Engineer: The target is a YdhG-like domain-containing protein from Conyzicola, with this sequence: MDGAAAVDAYMAELDHPFSAEVQTVREYILAAHPLVTERIKWKSPSFHVGPDDLGAFELRPTEFLRLILVFPNGLVDDPTGLMRGTWADRRELRFTSAEDVADKRFALQHVVRDWVALL

The starting minibinder is: MDIDEALEKLEEILGVDVGIPLAEEPIEGKPKKGKEKKNYKIYRSFKRLGDQEILEFIIIDEDKKKKYRIRITPEGLEIEEE

Folding the sequences together gives this model.
């Protein structure tokens, strides 16, 4: 099953308060750079460039939408404070509404492009 | 073994959702559809060493007072009862 079809199947079964916002964030990430593709990995919708994983949604929490990004080649600049966490190689993003997703679009897409540039 | 195959087998053995390993805060076991509630405390760990991913879980069964250490590596799924 190709990656987009697998994620579509996952989304069709998803019962999450922010499922519409998951779809929007998914679209923003894929639109940020043509090399980024998607699949199911870690039992969740995830994104990657070839063998290099960009990150995945963590959809167990229901009070917000959570995305975790992985930075194996170093963290990128985050001037707007988009990302949370103090892990050496990972950061989390949280989204709380459709408006919050829209407000964070450009910062998210910039992070994705910077991530690809470090490959 | 594919990591997702290993995670699926682990969740079938345990009867609970173990969460995404990239998120490392402790969680409680969430029963899979149609399964009994289990009183598990789940600790997750993710490491990337070069091209290898190593996933570790510590599962504490609060009711039976048992501890399981689980590792998922490219070689497969290992479960150890302590």
């Amino acid at each position: 099953m190709d990656g987009a079809a697998a994620v579509d199947a996952y989304m069709a079964e998803l019962d999450h308060p922010f499922s519409a916002e998951v779809q929007t964030v998914r679209e923003y990430i894929l639109a940020a750079h043509p090399l980024v593709t998607e699949r199911i990995k870690w039992k969740s919708p995830s994104f990657h460039v070839g063998p290099d994983d960009l990150g995945a949604f963590e959809l167990r929490p229901t009070e917000f939408l959570r995305l975790i990004l992985v930075f194996p080649n170093g963290l990128v600049d985050d001037p707007t404070g988009l990302m949370r966490g103090t892990w050496a190689d990972r950061r989390e993003l949280r989204f709380t509404s459709a408006e919050d997703v829209a407000d964070k679009r450009f910062a998210l897409q910039h992070v994705v492009r910077d991530w690809v540039a470090l490959l | 073994m594919d990591i997702d195959e290993a995670l699926e087998k682990l969740e079938e053995i345990l009867g609970v959702d173990v969460g995404i390993p990239l998120a490392e805060e402790p969680i409680e076991g969430k029963p899979k559809k149609g399964k009994e509630k289990k009183n598990y405390k789940i600790y997750r760990s993710f490491k990337r060493l070069g091209d290898q991913e190593i996933l570790e879980f510590i599962i504490i069964d609060e009711d039976k007072k048992k501890k399981y250490r689980i590792r998922i590596t490219p070689e497969g799924l290992e479960i150890e009862e302590e």

Analyst: All structures and outcomes here are computed predictions about the binding interface, not measurements.

Engineer: The first mutant changes binder Glu25 to Val. This loop glutamate forms a salt bridge with target Arg66, but also lies near the like-charged target Glu58. What happens?

Analyst: The change is predicted to be very damaging. Valine keeps no steady contact, and binder Ala23 leaves target Glu58, although binder Arg44 gains a salt bridge there. The attraction to Arg66 probably outweighs any repulsion from Glu58.

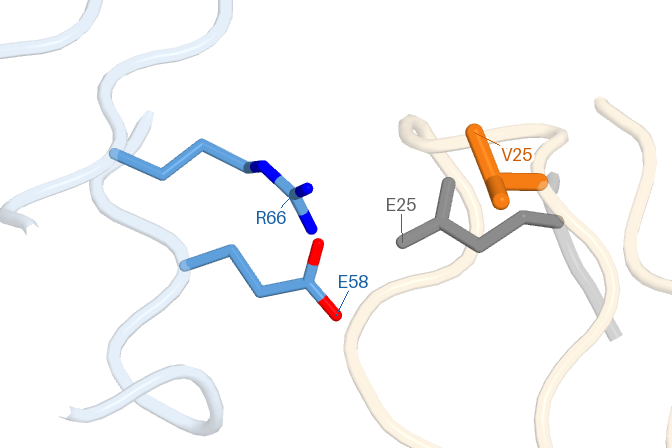
Glu25 to Val near target Glu58 and Arg66, with the old side chain gray, the new one orange and target residues blue. Each close-up shows one of several predicted models, with close polar atoms joined by dashes; a bond that most other predictions lack is treated as absent in the text.

Engineer: Binder Pro21, in the same loop, rests against target Trp42. What about Pro21 to Trp?

Analyst: It is expected to reduce affinity sharply. The mutant has no reliable modelled placement, so its contacts are unknown. Proline may both stiffen the loop and fit a space too small for tryptophan.

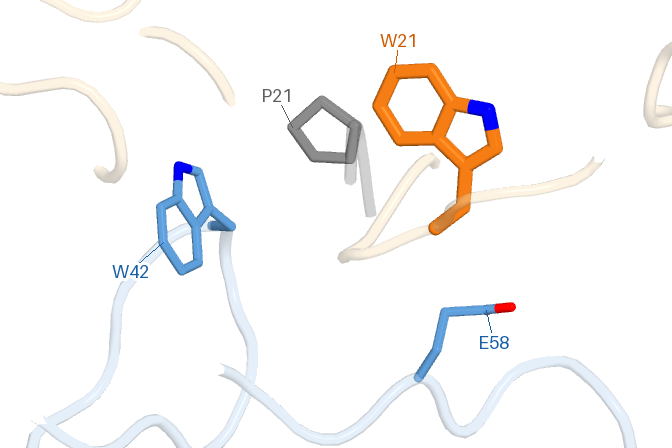
Pro21 to Trp, laid onto the earlier design's pose, with target Trp42 and Glu58.

Engineer: In the binder's first helix, Leu7 lies against target Trp42 and Lys43. And Leu7 to Lys?

Analyst: Computed binding goes far down, again without a trustworthy pose. The change probably trades a useful hydrophobic contact for a positive charge beside the target's own lysine.

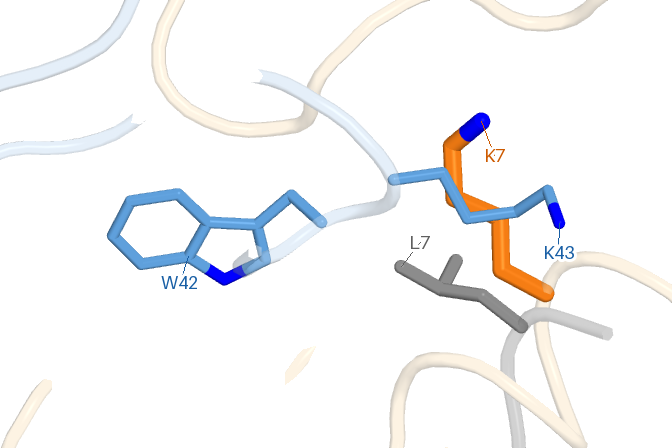
Leu7 to Lys beside target Trp42 and Lys43.

Engineer: Next is Ile27 to Met, where the binder's loop leans on target Arg60.

Analyst: This mutant is predicted to bind more weakly. Methionine still meets Arg60, but target Arg90 loses its contacts with binder Phe46 and the backbone of binder Leu22. Branched isoleucine may hold the loop in place better than flexible methionine.

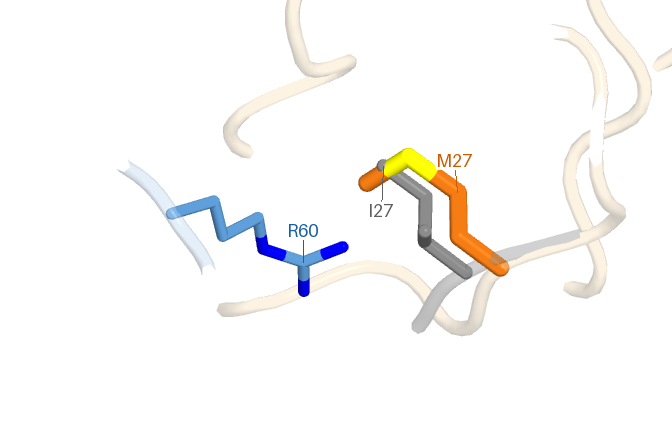
Ile27 to Met with target Arg60.

Engineer: Binder Glu8, on the first helix, only grazes target Lys43. How does Glu8 to Asp fare?

Analyst: It is predicted to be tolerated, with no real gain. Aspartate forms a salt bridge with Lys43, which may add little because binder Glu11 already pairs with that lysine. The starting design remains the running best.

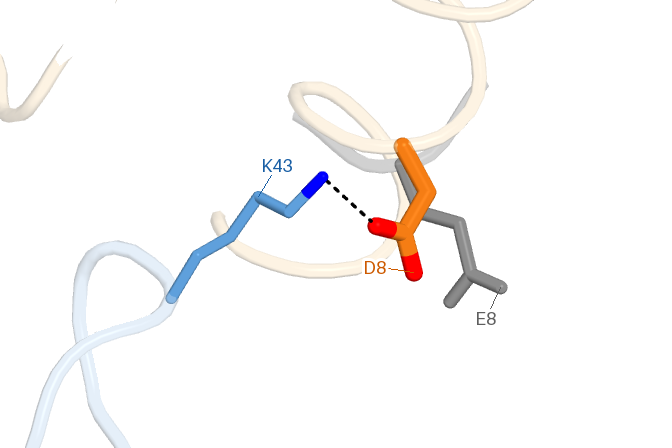
Glu8 to Asp near target Lys43.

Engineer: Binder Asp17, in the loop, holds target Arg60 through a salt bridge and a backbone hydrogen bond. What does Asp17 to Lys do?

Analyst: The reversal is expected to reduce affinity. Lysine hardly reaches Arg60, and binder Phe46 loses contact with target Arg90. A positive side chain is probably a poor neighbour for Arg60.

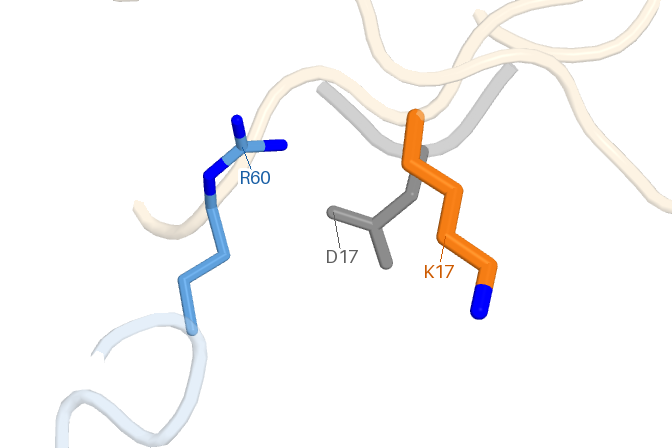
Asp17 to Lys near target Arg60.

Engineer: Binder Ile20 sits in the loop against target Trp42 and Glu58. What about Ile20 to Asn?

Analyst: That is predicted to be advantageous, and it becomes the running best. Asparagine stays against Glu58 and hydrogen-bonds to target Ser44 and the backbone of target Phe57. Binder Arg44 also gains a salt bridge with Glu58. The amide appears to satisfy polar groups that isoleucine cannot.

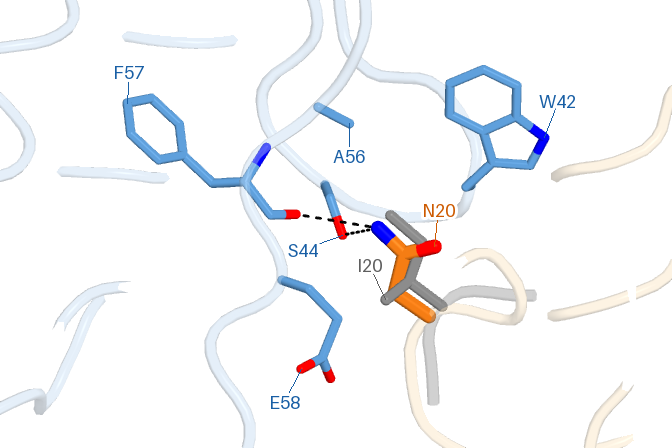
Ile20 to Asn among target Trp42, Ser44, Ala56, Phe57 and Glu58.

Engineer: With Asn20 in place, binder Glu8 forms a salt bridge with target Lys43. And Glu8 to Thr?

Analyst: Computed binding stays about level. Threonine hydrogen-bonds to Lys43 instead, so this position seems not to need a charge. Glu8 stays.

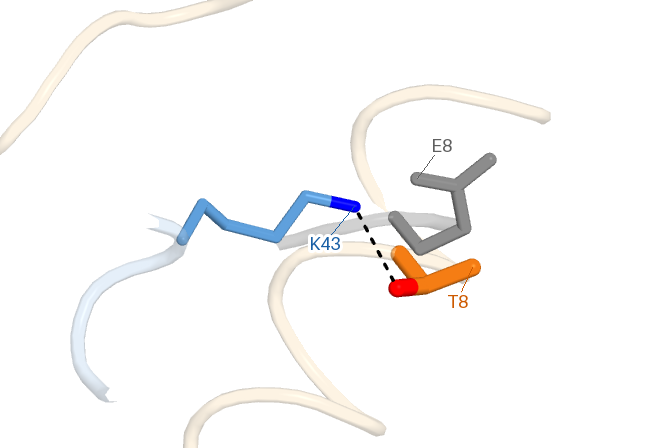
Glu8 to Thr near target Lys43.

Engineer: Binder Leu22 nestles against target Trp42 and Ile68, while its backbone hydrogen-bonds to target Arg90. What comes of Leu22 to Phe?

Analyst: The mutant is predicted to bind much more weakly. The ring touches Trp42, Ile68 and also target Val70, but the backbone bond disappears, and binder Phe46 and Glu53 lose contact with Trp42. This hydrophobic patch probably cannot take the ring without displacing its neighbours.

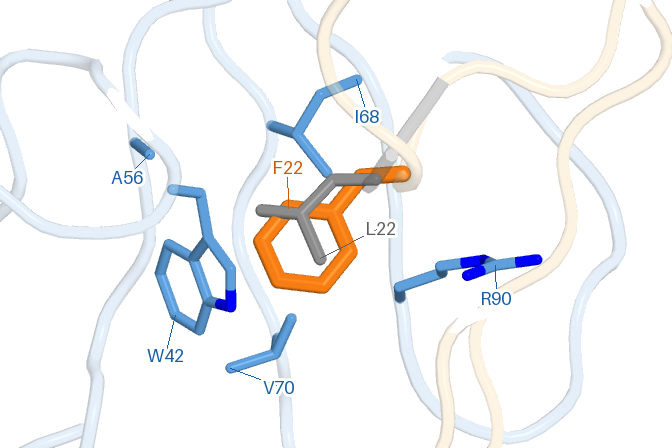
Leu22 to Phe among target Trp42, Ala56, Ile68, Val70 and Arg90.

Engineer: In the running best, binder Asp17 only brushes target Arg60. How about Asp17 to Pro?

Analyst: It is predicted to be highly damaging. Proline makes no lasting contact, and the backbone of binder Glu28 loses its hydrogen bond to Arg60. Proline has no backbone NH and restricts the chain, so it may distort the loop.

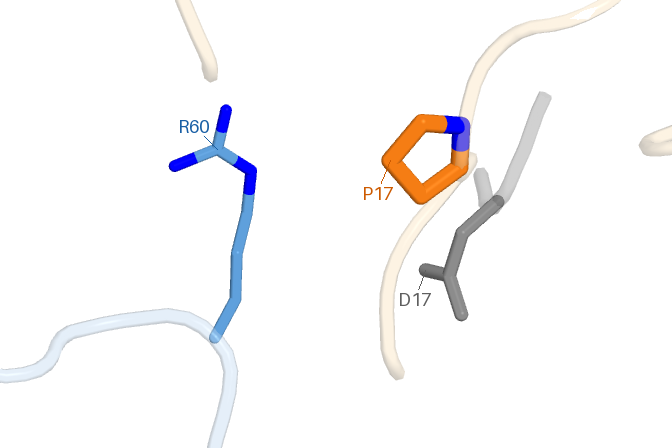
Asp17 to Pro near target Arg60.

Engineer: Back at binder Leu22, with its contacts to target Trp42, Ile68 and Arg90, what does Leu22 to Gly give?

Analyst: A steep fall in computed binding, and no dependable pose. Glycine presumably leaves the patch unfilled and loosens the loop. Taken with phenylalanine, this suggests leucine is close to the size the site accepts.

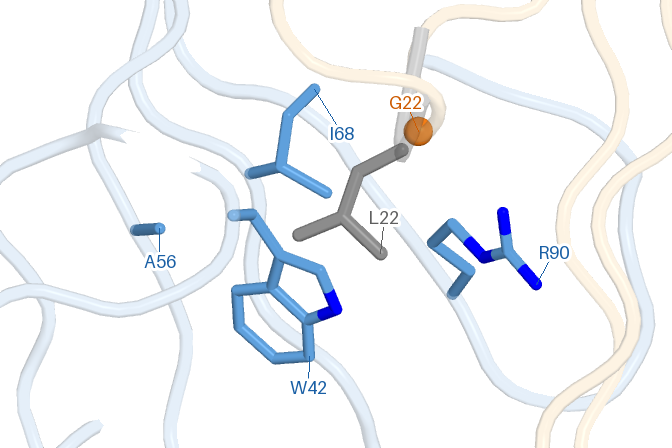
Leu22 to Gly with target Trp42, Ala56, Ile68 and Arg90.

Engineer: Binder Glu25 still pairs with target Arg66, close to target Glu58. What about Glu25 to Asp?

Analyst: Expected affinity is essentially unchanged. Aspartate keeps both the salt bridge and the like-charge neighbour, so charge seems to matter more than length. Glu25 stays.

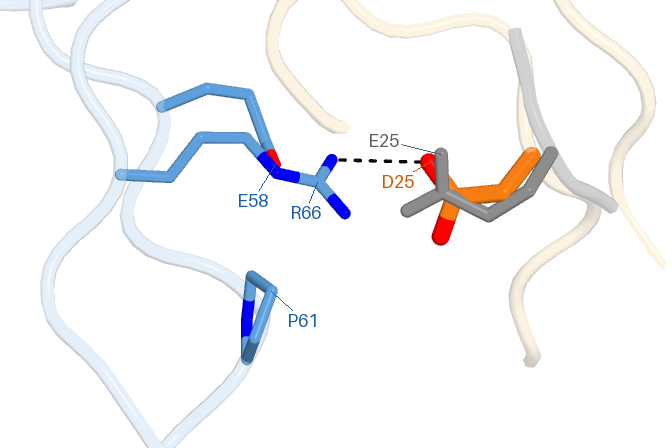
Glu25 to Asp with target Glu58, Pro61 and Arg66.

Engineer: Binder Glu11, on the first helix, lies along target Lys43 and forms a salt bridge with it. And Glu11 to Asp?

Analyst: The change is predicted to be tolerated, but is not carried forward. Aspartate retains the bridge with less side-chain contact, and binder Asp17 replaces Glu8 as another partner for Lys43. Nearby acids appear able to share that role.

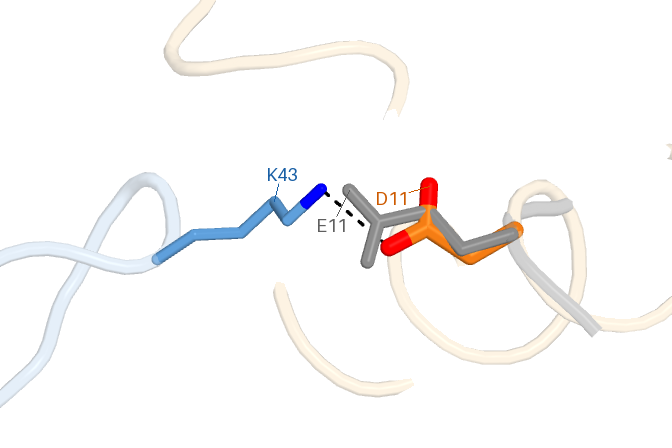
Glu11 to Asp beside target Lys43.

Engineer: Leu55, in the binder's second strand, has no steady target contact. What does Leu55 to Ile do?

Analyst: It is expected to enhance affinity, and joins Asn20 in the running best. Isoleucine just skims target Trp42, while binder Glu53 stops resting against it. These contacts do not explain the gain, though isoleucine's preference for strands may contribute.

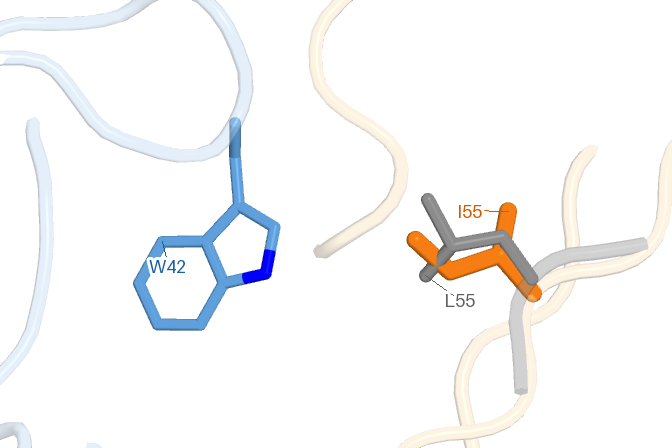
Leu55 to Ile near target Trp42.

Engineer: Now Glu25 to Asn, at the binder's salt bridge to target Arg66.

Analyst: Computed binding goes down. Asparagine hydrogen-bonds to Arg66 and removes the like charge near target Glu58, yet that apparently cannot replace the ion pair. Across this position, the predictions put the acids first, the amide next and valine last.

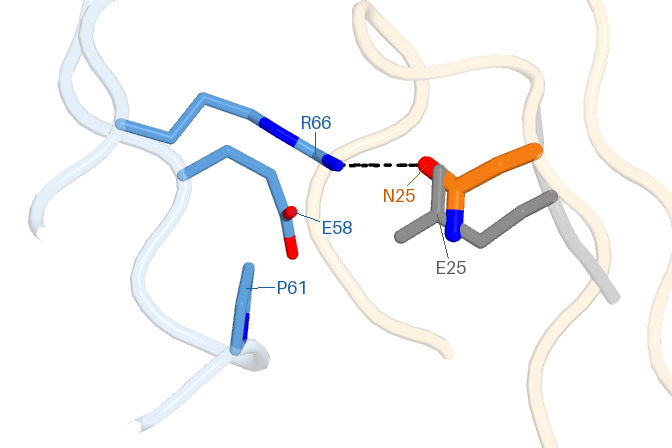
Glu25 to Asn with target Glu58, Pro61 and Arg66.

Engineer: Phe46, in the binder's first strand, contacts target Trp42 and Arg90, with a backbone hydrogen bond to the latter. How does Phe46 to Trp fare?

Analyst: This mutant is predicted to bind more tightly and becomes the running best. Tryptophan loses the backbone bond but spans Trp42, Arg90 and target Val70. Binder Leu22 also reaches Val70, and binder Glu53 hydrogen-bonds to Trp42. The larger ring probably covers the hydrophobic patch more fully.

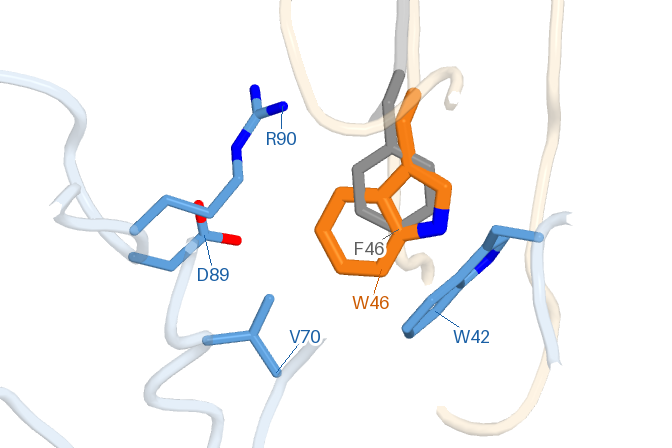
Phe46 to Trp with target Trp42, Val70, Asp89 and Arg90.

Engineer: Binder Glu24, in the loop, hydrogen-bonds to target Trp87 and forms a salt bridge with target Arg90. What about Glu24 to Asn?

Analyst: The predicted effect is neutral, so Glu24 stays. Asparagine gives up both bonds and rests against Trp87. That contact may compensate, or the bonds may contribute little.

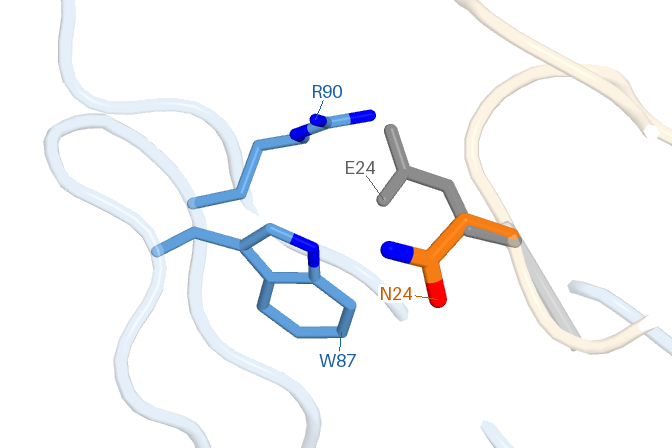
Glu24 to Asn near target Trp87 and Arg90.

Engineer: In the second strand, binder Glu53 forms a salt bridge with target Lys41 and a hydrogen bond to target Trp42, close to target Asp53. And Glu53 to Val?

Analyst: It is expected to reduce affinity greatly. Valine has no stable contact, binder Trp46 leaves Trp42, and binder Leu22 leaves target Val70. The glutamate probably supports the surrounding packing, which would outweigh its repulsion from Asp53.

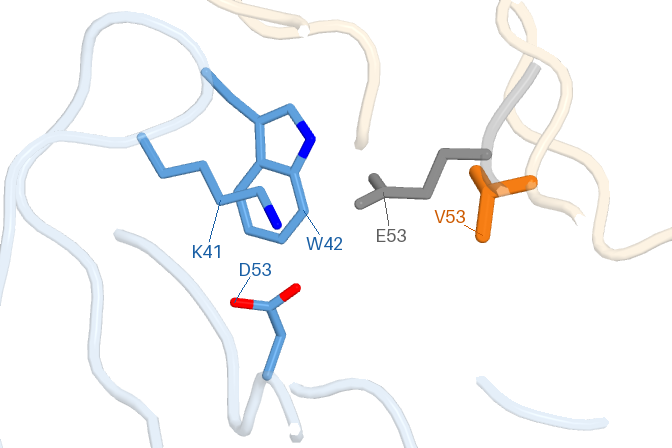
Glu53 to Val with target Lys41, Trp42 and Asp53.

Engineer: Binder Asp4, on the first helix, touches target Lys41 and hydrogen-bonds to the backbone of target Trp42 and Lys43. What does Asp4 to Glu do?

Analyst: Computed binding hardly moves, and Asp4 stays. Glutamate preserves those contacts and adds one with Trp42. Either acid seems able to reach the target's backbone.

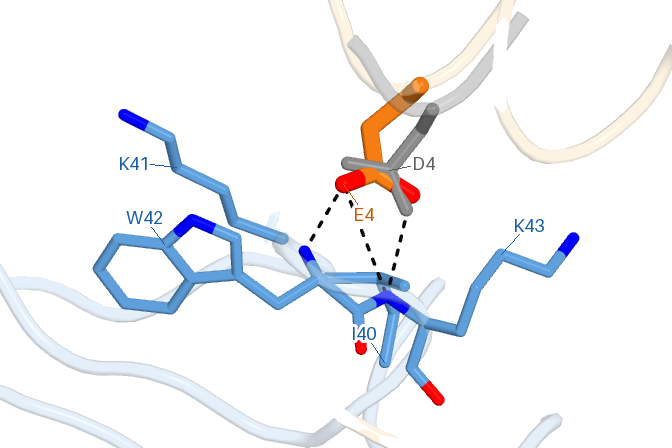
Asp4 to Glu with target Ile40, Lys41, Trp42 and Lys43.

Engineer: Which design is best overall?

Analyst: The one combining Ile20 to Asn, Leu55 to Ile and Phe46 to Trp. It is predicted to bind far more tightly than the start, with a confidently modelled interface. Its sequence is: MDIDEALEKLEEILGVDVGNPLAEEPIEGKPKKGKEKKNYKIYRSWKRLGDQEIIEFIIIDEDKKKKYRIRITPEGLEIEEE

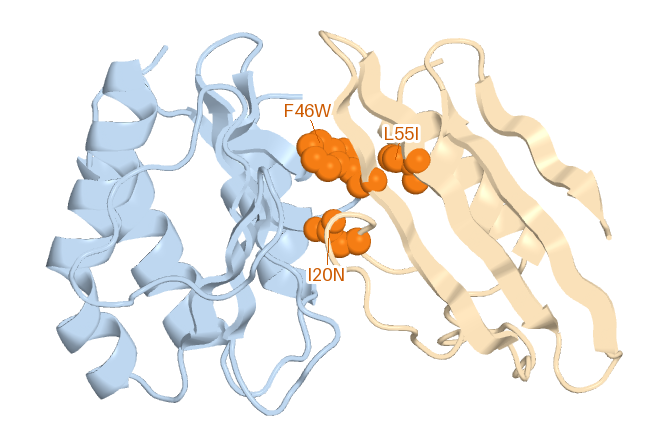
The final complex, with the target pale blue, the binder pale orange and the side chains that differ from the start as orange spheres.

Engineer: What does this target want from a binder?

Analyst: The predictions favor a fitted hydrophobic cover for target Trp42, Ile68 and Val70, supplied by binder Leu7, Pro21, Leu22 and Trp46. Beside it, they favor binder Asn20 bonding to target Ser44 and Phe57, and isoleucine at binder positions 27 and 55.

Around that core, they favor acids at binder position 25 for target Arg66, at 53 for Lys41, and at 17 for Arg60. Either acid serves at binder positions 4, 11 and 25, while 8 and 24 accept the neutral polar residues tried.

They disfavor lysine at binder positions 7 and 17, proline at 17, tryptophan at 21, and either phenylalanine or glycine at 22. They also argue against removing the charge at 25 or 53, even though each sits near a target acid.